A phenylalanine sits on a loop of the SUKH-3 immunity protein from Bacillales, just beyond a helix that ends in three serines. With the acidic residues around them, these form the site addressed by an 89-residue helical minibinder.

Target sequence: MIMEDKVLKLLQKAGWLEGRVVDVIQYTEFLDDDGYFVFGSAINFLKEYGGLIIEFENPKRLGSYLKLIIDPIEASSSIFRELSKRYERYCNEPFVIVGEIPLMDMTWYISLSGLFYGGNDDYLICLGDDFYQALNNIITGAVLDVNTVEDE

Starting binder sequence: MSQEKFNEIENILEKLESSKGITDKFKKYAERLLRQVKKRREYGFLTISSFRLLKYFVKAMKGEKGVSEEHIKLLDELYKILEEEEAKQ

Predicted starting complex, target first:
């Protein structure tokens, strides 16, 4: 499948190349210790994209830039595990934290079924059906489904 | 939030992180919070989520084994700063 030209350019600028594989042992050890179930698709995602910092212009404020940082250890400094567990309960499937956009106060997750979500406090945002769609939606400012995750 | 307030918060967290006689969990919490505050300093503000995170872990740190009266004093001071800064929003 040919990637969107804009998404591909941003990934390549960040250091992504087709066939990229990075060591993920420090990520998986951290995630296990923090209480995540680290399923295969999360491992595969981190092997390909782990460590990337994807900088893009804020679609809602031209001249401002945002960074998507693919680093589960860094992203975990922005959320407590009990809140991310509420996102899993809302969707009724396991998530793994994979990154964040700090200026949007948004942590990023991949689900067991391979979907991508953004977490902002009590809000869970459906980012996309895969990483490329999620990234395209964010960089274009697409209107996304936002769900309020009730505190039960 | 002023640079002075960021300095105050970071100084407290650095003291807690480098403390002797603390559990690995206490140190891990201090490291996470310091990382979050340093990240937010780049942008000049803490978010609602940041205040909730910091306050949550301050309480958790106070409940850790081996926490001294000096640690409690620092954590109480930090909690007070966080409440005051949050109220300004």
């Amino acid at each position: 499948m040919i990637m969107e030209d804009k998404v591909l350019k941003l990934l390549q600028k960040a250091g992504w190349l087709e066939g990229r594989v990075v060591d993920v042992i420090q990520y998986t050890e951290f995630l296990d210790d923090d209480g995540y179930f680290v399923f295969g698709s999360a491992i595969n995602f981190l092997k390909e994209y782990g460590g990337l910092i994807i900088e893009f212009e804020n679609p809602k404020r031209l001249g401002s830039y945002l960074k998507l940082i693919i680093d589960p250890i860094e992203a975990s400094s922005s959320i407590f595990r009990e809140l991310s567990k509420r996102y899993e309960r809302y969707c009724n499937e396991p998530f793994v934290i994979v990154g964040e956009i700090p200026l949007m106060d948004m942590t990023w997750y991949i689900s067991l079924s391979g979907l991508f979500y953004g977490g902002n406090d009590d809000y869970l945002i459906c980012l996309g059906d895969d990483f490329y769609q999620a990234l395209n939606n964010i960089i274009t400012g697409a209107v996304l489904d936002v769900n309020t995750v009730e505190d039960e | 939030m002023s640079q002075e307030k960021f300095n105050e918060i970071e100084n407290i967290l650095e003291k807690l992180e480098s403390s002797k006689g603390i559990t690995d969990k206490f140190k891990k919490y201090a490291e996470r919070l310091l990382r979050q505050v340093k990240k937010r300093r780049e942008y000049g503000f803490l978010t609602i989520s940041s205040f909730r995170l910091l306050k949550y872990f301050v309480k958790a740190m106070k409940g850790e084994k081996g926490v001294s009266e000096e640690h409690i004093k620092l954590l109480d001071e930090l909690y007070k700063i966080l409440e005051e800064e949050e109220a300004k929003q």

All structures and binding outcomes here are computed predictions, not measurements.

At the start, the binder's second helix lays basic side chains against the target's D33, D34, E74, E100 and D105, while its third helix covers that phenylalanine, F80. Each candidate is made from the best design so far, called the reference, and compared with it. Substitutions always refer to the binder.

Upon K39->R, the complex is predicted to form less readily. In the reference, K39 makes salt bridges with the target's E74 and E100 and hydrogen bonds with S77, S78 and the E74 backbone. Arginine keeps the charge but yields no reliable pose, which suggests that this cluster of oxygens suits a compact ammonium group better than a broad guanidinium.

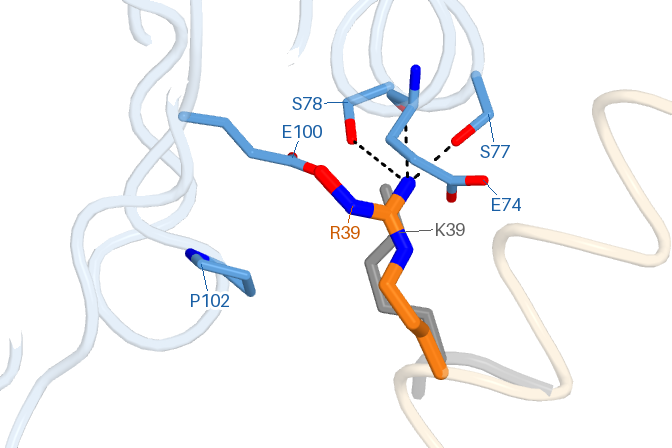
K39->R beside the target's E74, S77, S78 and E100, with the old side chain gray, the new one orange and target residues blue. These views use one predicted model apiece and draw its polar contacts as dashes; the text counts only contacts that most of the models share.

The set R32->H/K39->E/Y43->H/L53->I is predicted to underperform the reference by far, and the binder cannot be placed with confidence. A carboxylate facing the target's E74 and E100 is a likely source of repulsion. However, the other substitutions disturb a salt bridge to the target's D34 and packing on P102, L103 and F80, so the blame cannot be assigned to one.

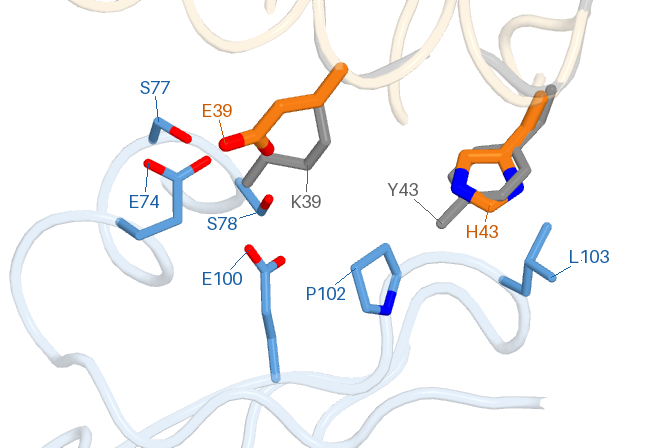
K39->E and Y43->H laid onto the reference pose, near the target's E74, E100, P102 and L103.

The R52->P change badly hurts predicted binding. R52 pairs with the target's D121 and D122 from the third helix. Proline removes that charge and lacks the backbone NH used in helical hydrogen bonding, so it may also distort the helix, though no dependable pose is available to show this.

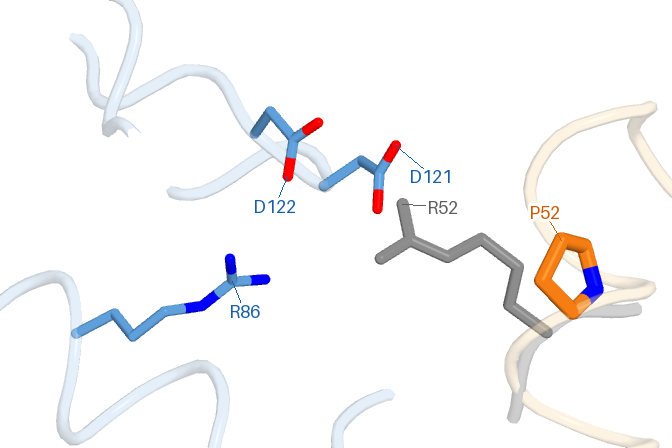
R52->P laid onto the reference pose, near the target's R86, D121 and D122.

The outcome of R32->K is no real change in computed binding. Arginine's salt bridge to the target's D34 gives way to hydrogen bonds with the backbone of S76 and I79 and packing on S77. Meanwhile, binder K39 loses its packing and salt bridge with the target's E74. Gains and losses appear to cancel, and the reference keeps arginine.

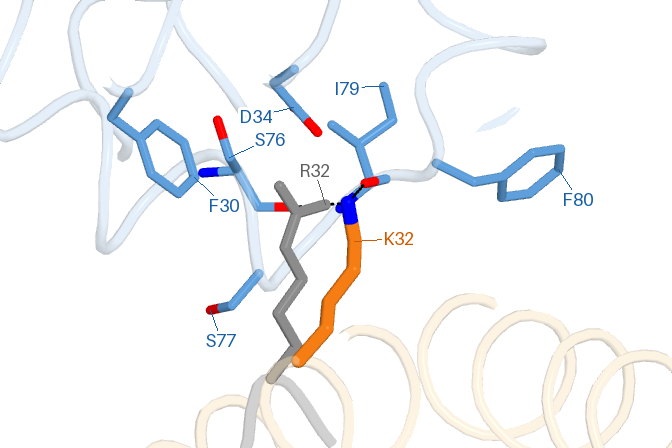
R32->K among the target's D34, S76, S77 and I79.

When introduced into this binder, R32->F/Q36->T/K39->H/Y56->R impairs predicted binding. The original residues reach the target's D34, the S77 and S78 hydroxyls, E74, E100 and F80, whereas the candidate has no well-defined pose. Histidine, shorter and mostly neutral, is probably a poor stand-in for K39, but its effect is not isolated.

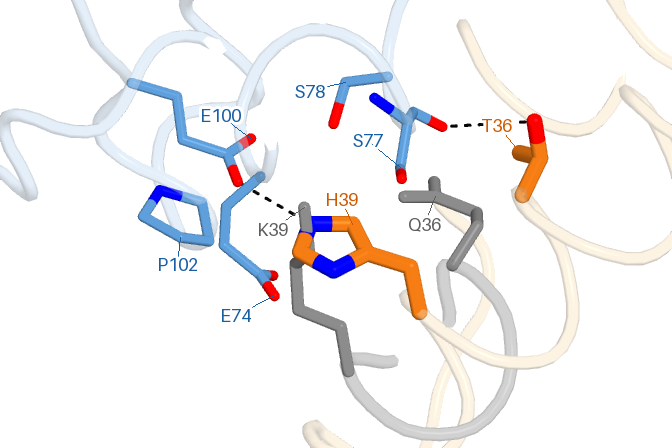
K39->H and Q36->T near the target's E74, S77, S78 and E100.

R32->Y pushes modelled binding sharply downward. Tyrosine cannot reproduce the salt bridge to the target's D34, and the binder's placement becomes uncertain. Because lysine manages without that bridge, the trouble may lie in fitting a rigid ring where a flexible chain has been.

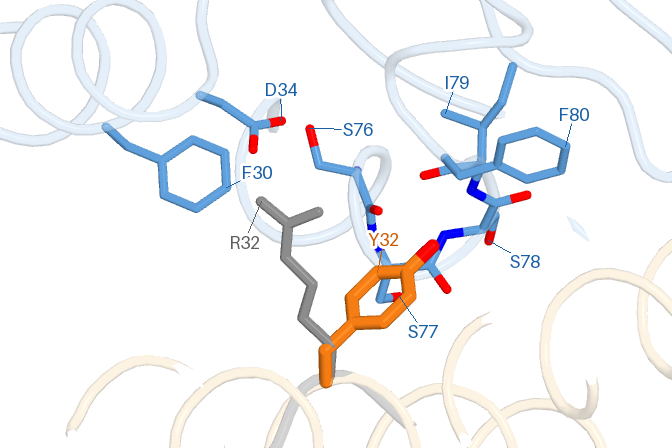
R32->Y laid onto the reference pose, near the target's F30, D34, S76 and F80.

Upon R32->M/S49->T/R52->N/L53->H, the complex is expected to form about as readily as before. M32 packs against the target's S77, I79 and F80, and T49 retains a hydrogen bond to its D105. N52 bonds to the target's D121, and H53 to the backbone of its S78, while binder Y29 and L33 come into contact with F80. These neutral contacts may offset the lost salt bridges. The starting design remains the reference.

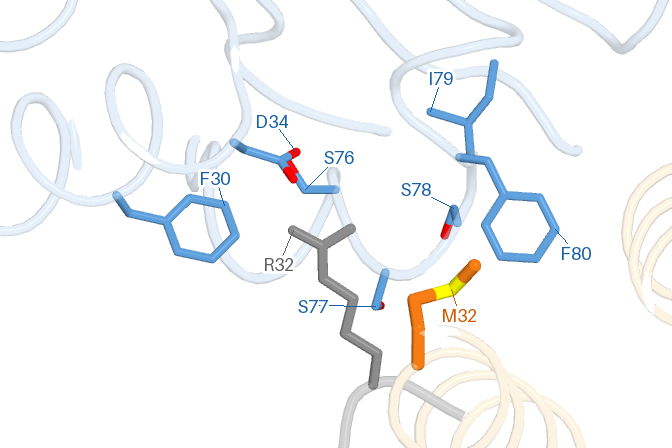
R32->M beside the target's D34, S77, I79 and F80.

The candidate with R52->Y far outperforms the reference in the predictions. Arginine pairs with the target's D121 and D122 but also lies near its positively charged R86. Tyrosine rests against D121 and hydrogen-bonds to D122, presumably without that repulsion. Binder Y29 and L33 also gain contact with the target's F80, and Y29 bonds to its E82, although the preceding candidate shows the same additions without a net gain. Y52 is carried forward.

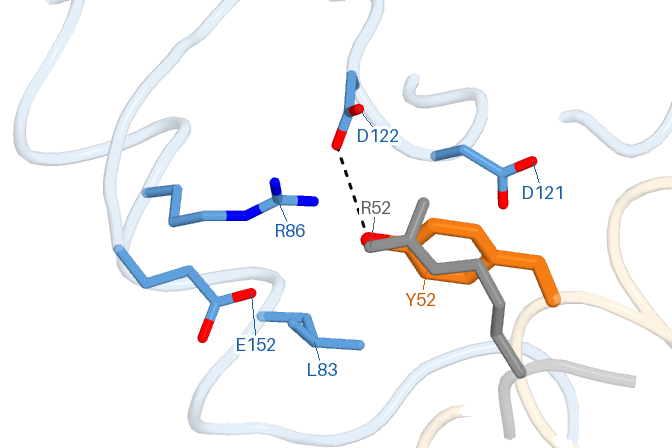
R52->Y among the target's L83, R86, D121 and D122.

The R40->Q change hurts computed binding. R40 forms a salt bridge with the target's D105, lies against P102 and hydrogen-bonds to its backbone. Glutamine, shorter and uncharged, holds no lasting contact with the target. Contacts also shift around binder K28, R32 and R35, evidently without making up the loss.

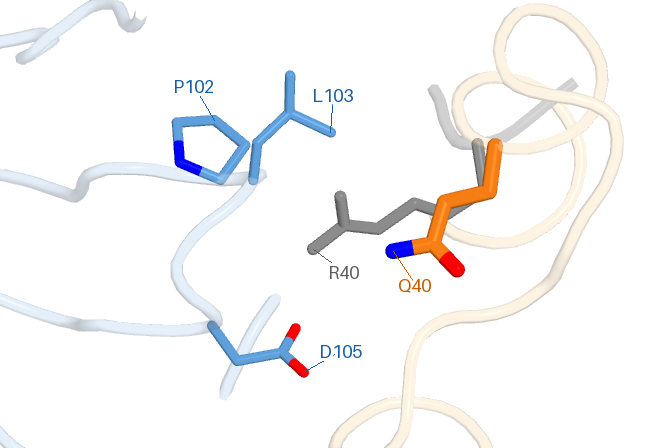
R40->Q near the target's P102, L103 and D105.

The outcome of K39->T/R40->F/I48->R/S49->Q is a large loss of predicted binding, with no trustworthy pose. The set removes the positive charges that face the target's E74, E100 and D105. It also enlarges S49, which bonds to the target's D105, N120 and D121, and replaces the lightly engaged I48. The missing salt bridges are a plausible cause, but any of the substitutions could contribute.

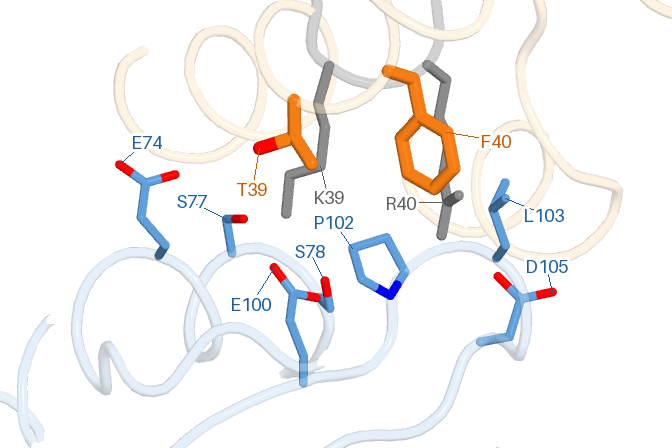
K39->T and R40->F near the target's E74, E100, P102 and D105.

Introduced together, R32->Q/I48->K/Y52->R/F57->L severely impair modelled binding. The set reverses the favorable tyrosine substitution, removes the charge paired with the target's D34 and takes an aromatic ring away from F80. It also adds a lysine where I48 only grazes the target. The resulting pose is too uncertain to separate these effects.

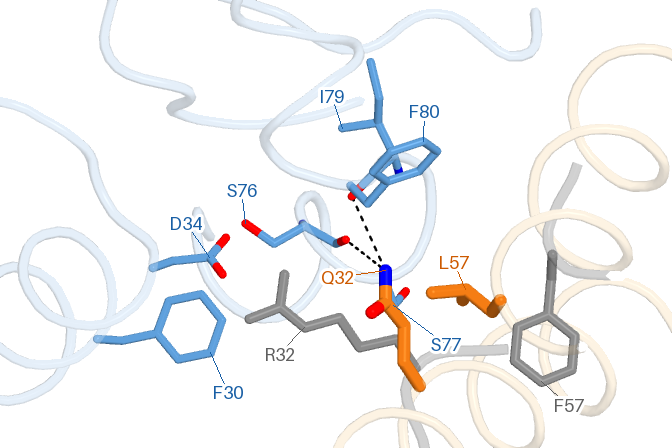
R32->Q and F57->L near the target's F30, D34, S76 and F80.

S49->N moves expected binding downward. The small serine hydrogen-bonds to the target's D105, N120 and D121. Asparagine still touches D105 but exchanges those bonds for one to the S78 backbone, and binder Q36 loses its packing on the target's S77. The larger amide seems to fit this spot less well than a hydroxyl.

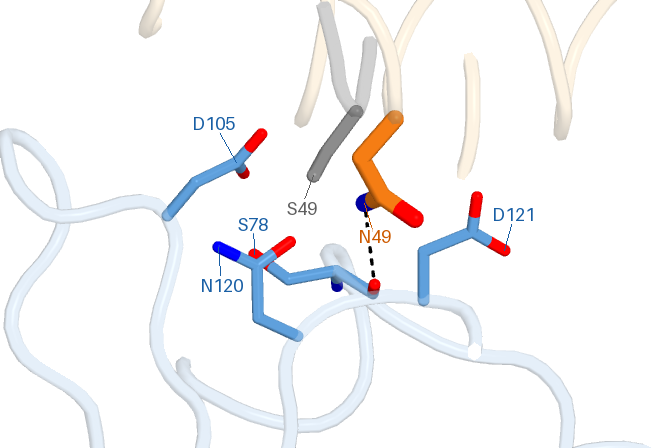
S49->N among the target's S78, D105, N120 and D121.

Upon R32->K, now in the presence of Y52, the complex is predicted to form more readily. Lysine again bonds to the backbone of the target's S76 and I79, but here it also keeps the D34 salt bridge and lies against S76 and F80. Having both kinds of polar contact may explain why a previously neutral substitution now helps. K32 joins Y52 in the reference.

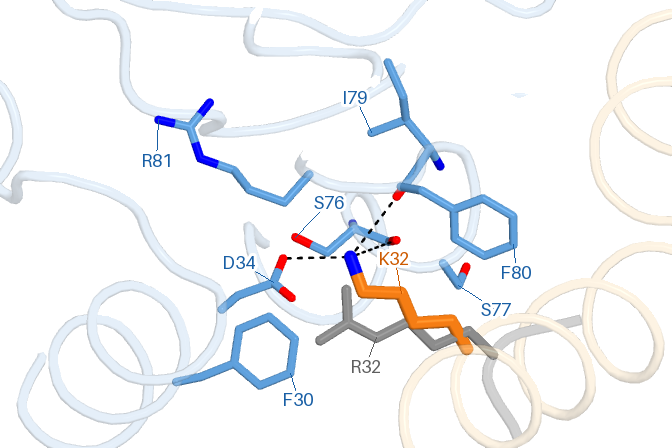
R32->K beside the target's D34, S76, I79 and F80.

The set Q36->E/Y52->R/L53->T/F57->V outperforms the reference in computed binding. Where Q36 simply rests on the target's S77, E36 hydrogen-bonds to S77 and to both the side chain and backbone of S78. T53 preserves leucine's packing on the target's S78, I79 and F80 and adds backbone hydrogen bonds to S78 and I79. R52 regains its salt bridges and touches F80, though it is again near the target's R86, and binder R40, I48 and S49 gain contacts too.

In exchange, V57 no longer reaches the target, Y29 releases the target's F80 and E82, and K32 loses its bridge to D34. The richer bonding around the serines plausibly outweighs these costs, but the result does not show that each substitution helps. All four are carried forward.

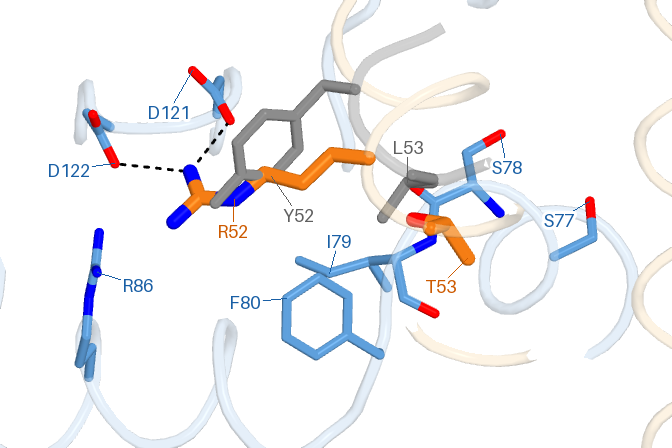
L53->T and Y52->R near the target's S78, I79, F80, R86, D121 and D122.

The R35->E/E36->R/I48->S/R52->V change greatly hurts predicted binding, and the binder adopts a different pose. R36 pairs with the target's E74 and E100 instead of bonding to the serines, while E35 loses arginine's bridge to E74 and only brushes S77. S48 has no steady partner, and V52 lies against the target's I53, with the bridges to D121 and D122 gone. The reversed charges may drive the rearrangement, and the new salt bridges do not make up for what is lost.

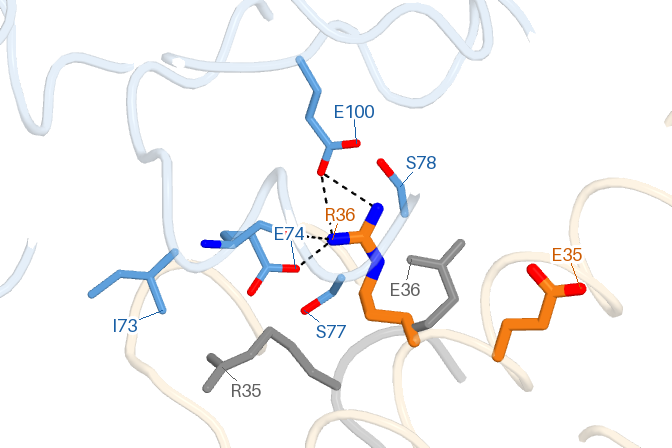
E36->R and R35->E near the target's I73, E74, S77, S78 and E100.

The outcome of E36->Q is a large loss of modelled binding, and no reliable pose remains. The two side chains are nearly the same size, so the carboxylate's strength in accepting hydrogen bonds from the target's S77 and S78 is the likely difference. Earlier references accommodate glutamine, which suggests that the dependence on glutamate arises with the substitutions that accompany it.

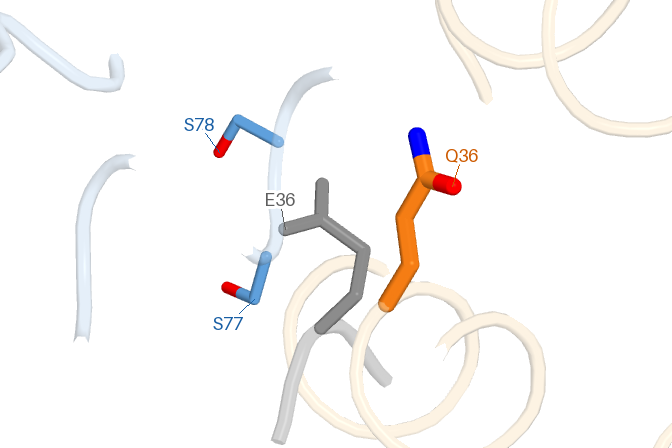
E36->Q beside the target's S77 and S78.

When introduced into the reference, K32->N strongly impairs predicted binding. Lysine reaches the backbone of the target's S76 and I79, whereas asparagine, apparently too short, only skims F30 and S77. The third helix adjusts as well: R52 loses contact with the target's F80, and T53 loses its packing on S78 and its bond to I79. New bonds from binder S49 and T53 to the target backbone do not compensate.

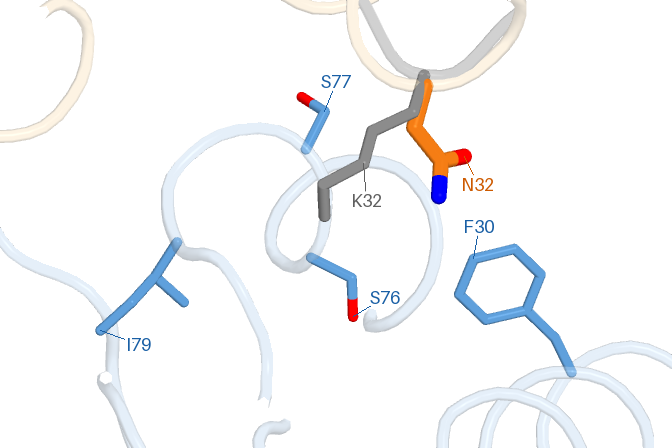
K32->N near the target's F30, S76, S77 and I79.

The best design overall therefore carries R32->K/Q36->E/L53->T/F57->V, with position 52 back at its original arginine. It ranks far above the start in predicted binding, and its interface is modelled with confidence.

Final binder sequence: MSQEKFNEIENILEKLESSKGITDKFKKYAEKLLREVKKRREYGFLTISSFRTLKYVVKAMKGEKGVSEEHIKLLDELYKILEEEEAKQ

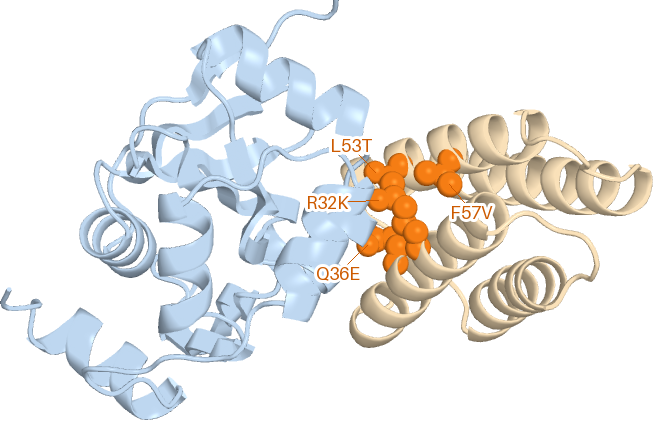
The whole final complex, with the target pale blue, the binder pale orange and side chains that differ from the start as orange spheres.

Against this target, the predictions favor a binder that hydrogen-bonds closely to the stretch from S76 to I79. In the best design, that takes a long, flexible lysine at binder position 32, a glutamate at 36 and a threonine at 53, although the threonine is never tested alone. Basic residues meet the surrounding acids: binder K28 pairs with the target's D33, R35 with E74, K39 with E100 and R40 with D105. A small hydroxyl side chain at binder position 49 also suits D105.

Packing completes the interface, with binder Y43 on the target's P102 and L103, and binder R52, T53 and Y56 around its F80. At position 52, tyrosine is much preferred as a single substitution, yet arginine serves in the best combination. The predictions disfavor arginine at 39, glutamine at 40, asparagine at 49, proline at 52, and tyrosine or asparagine at 32. They also disfavor removing the negative charge at 36 once the network around the target's serines is in place.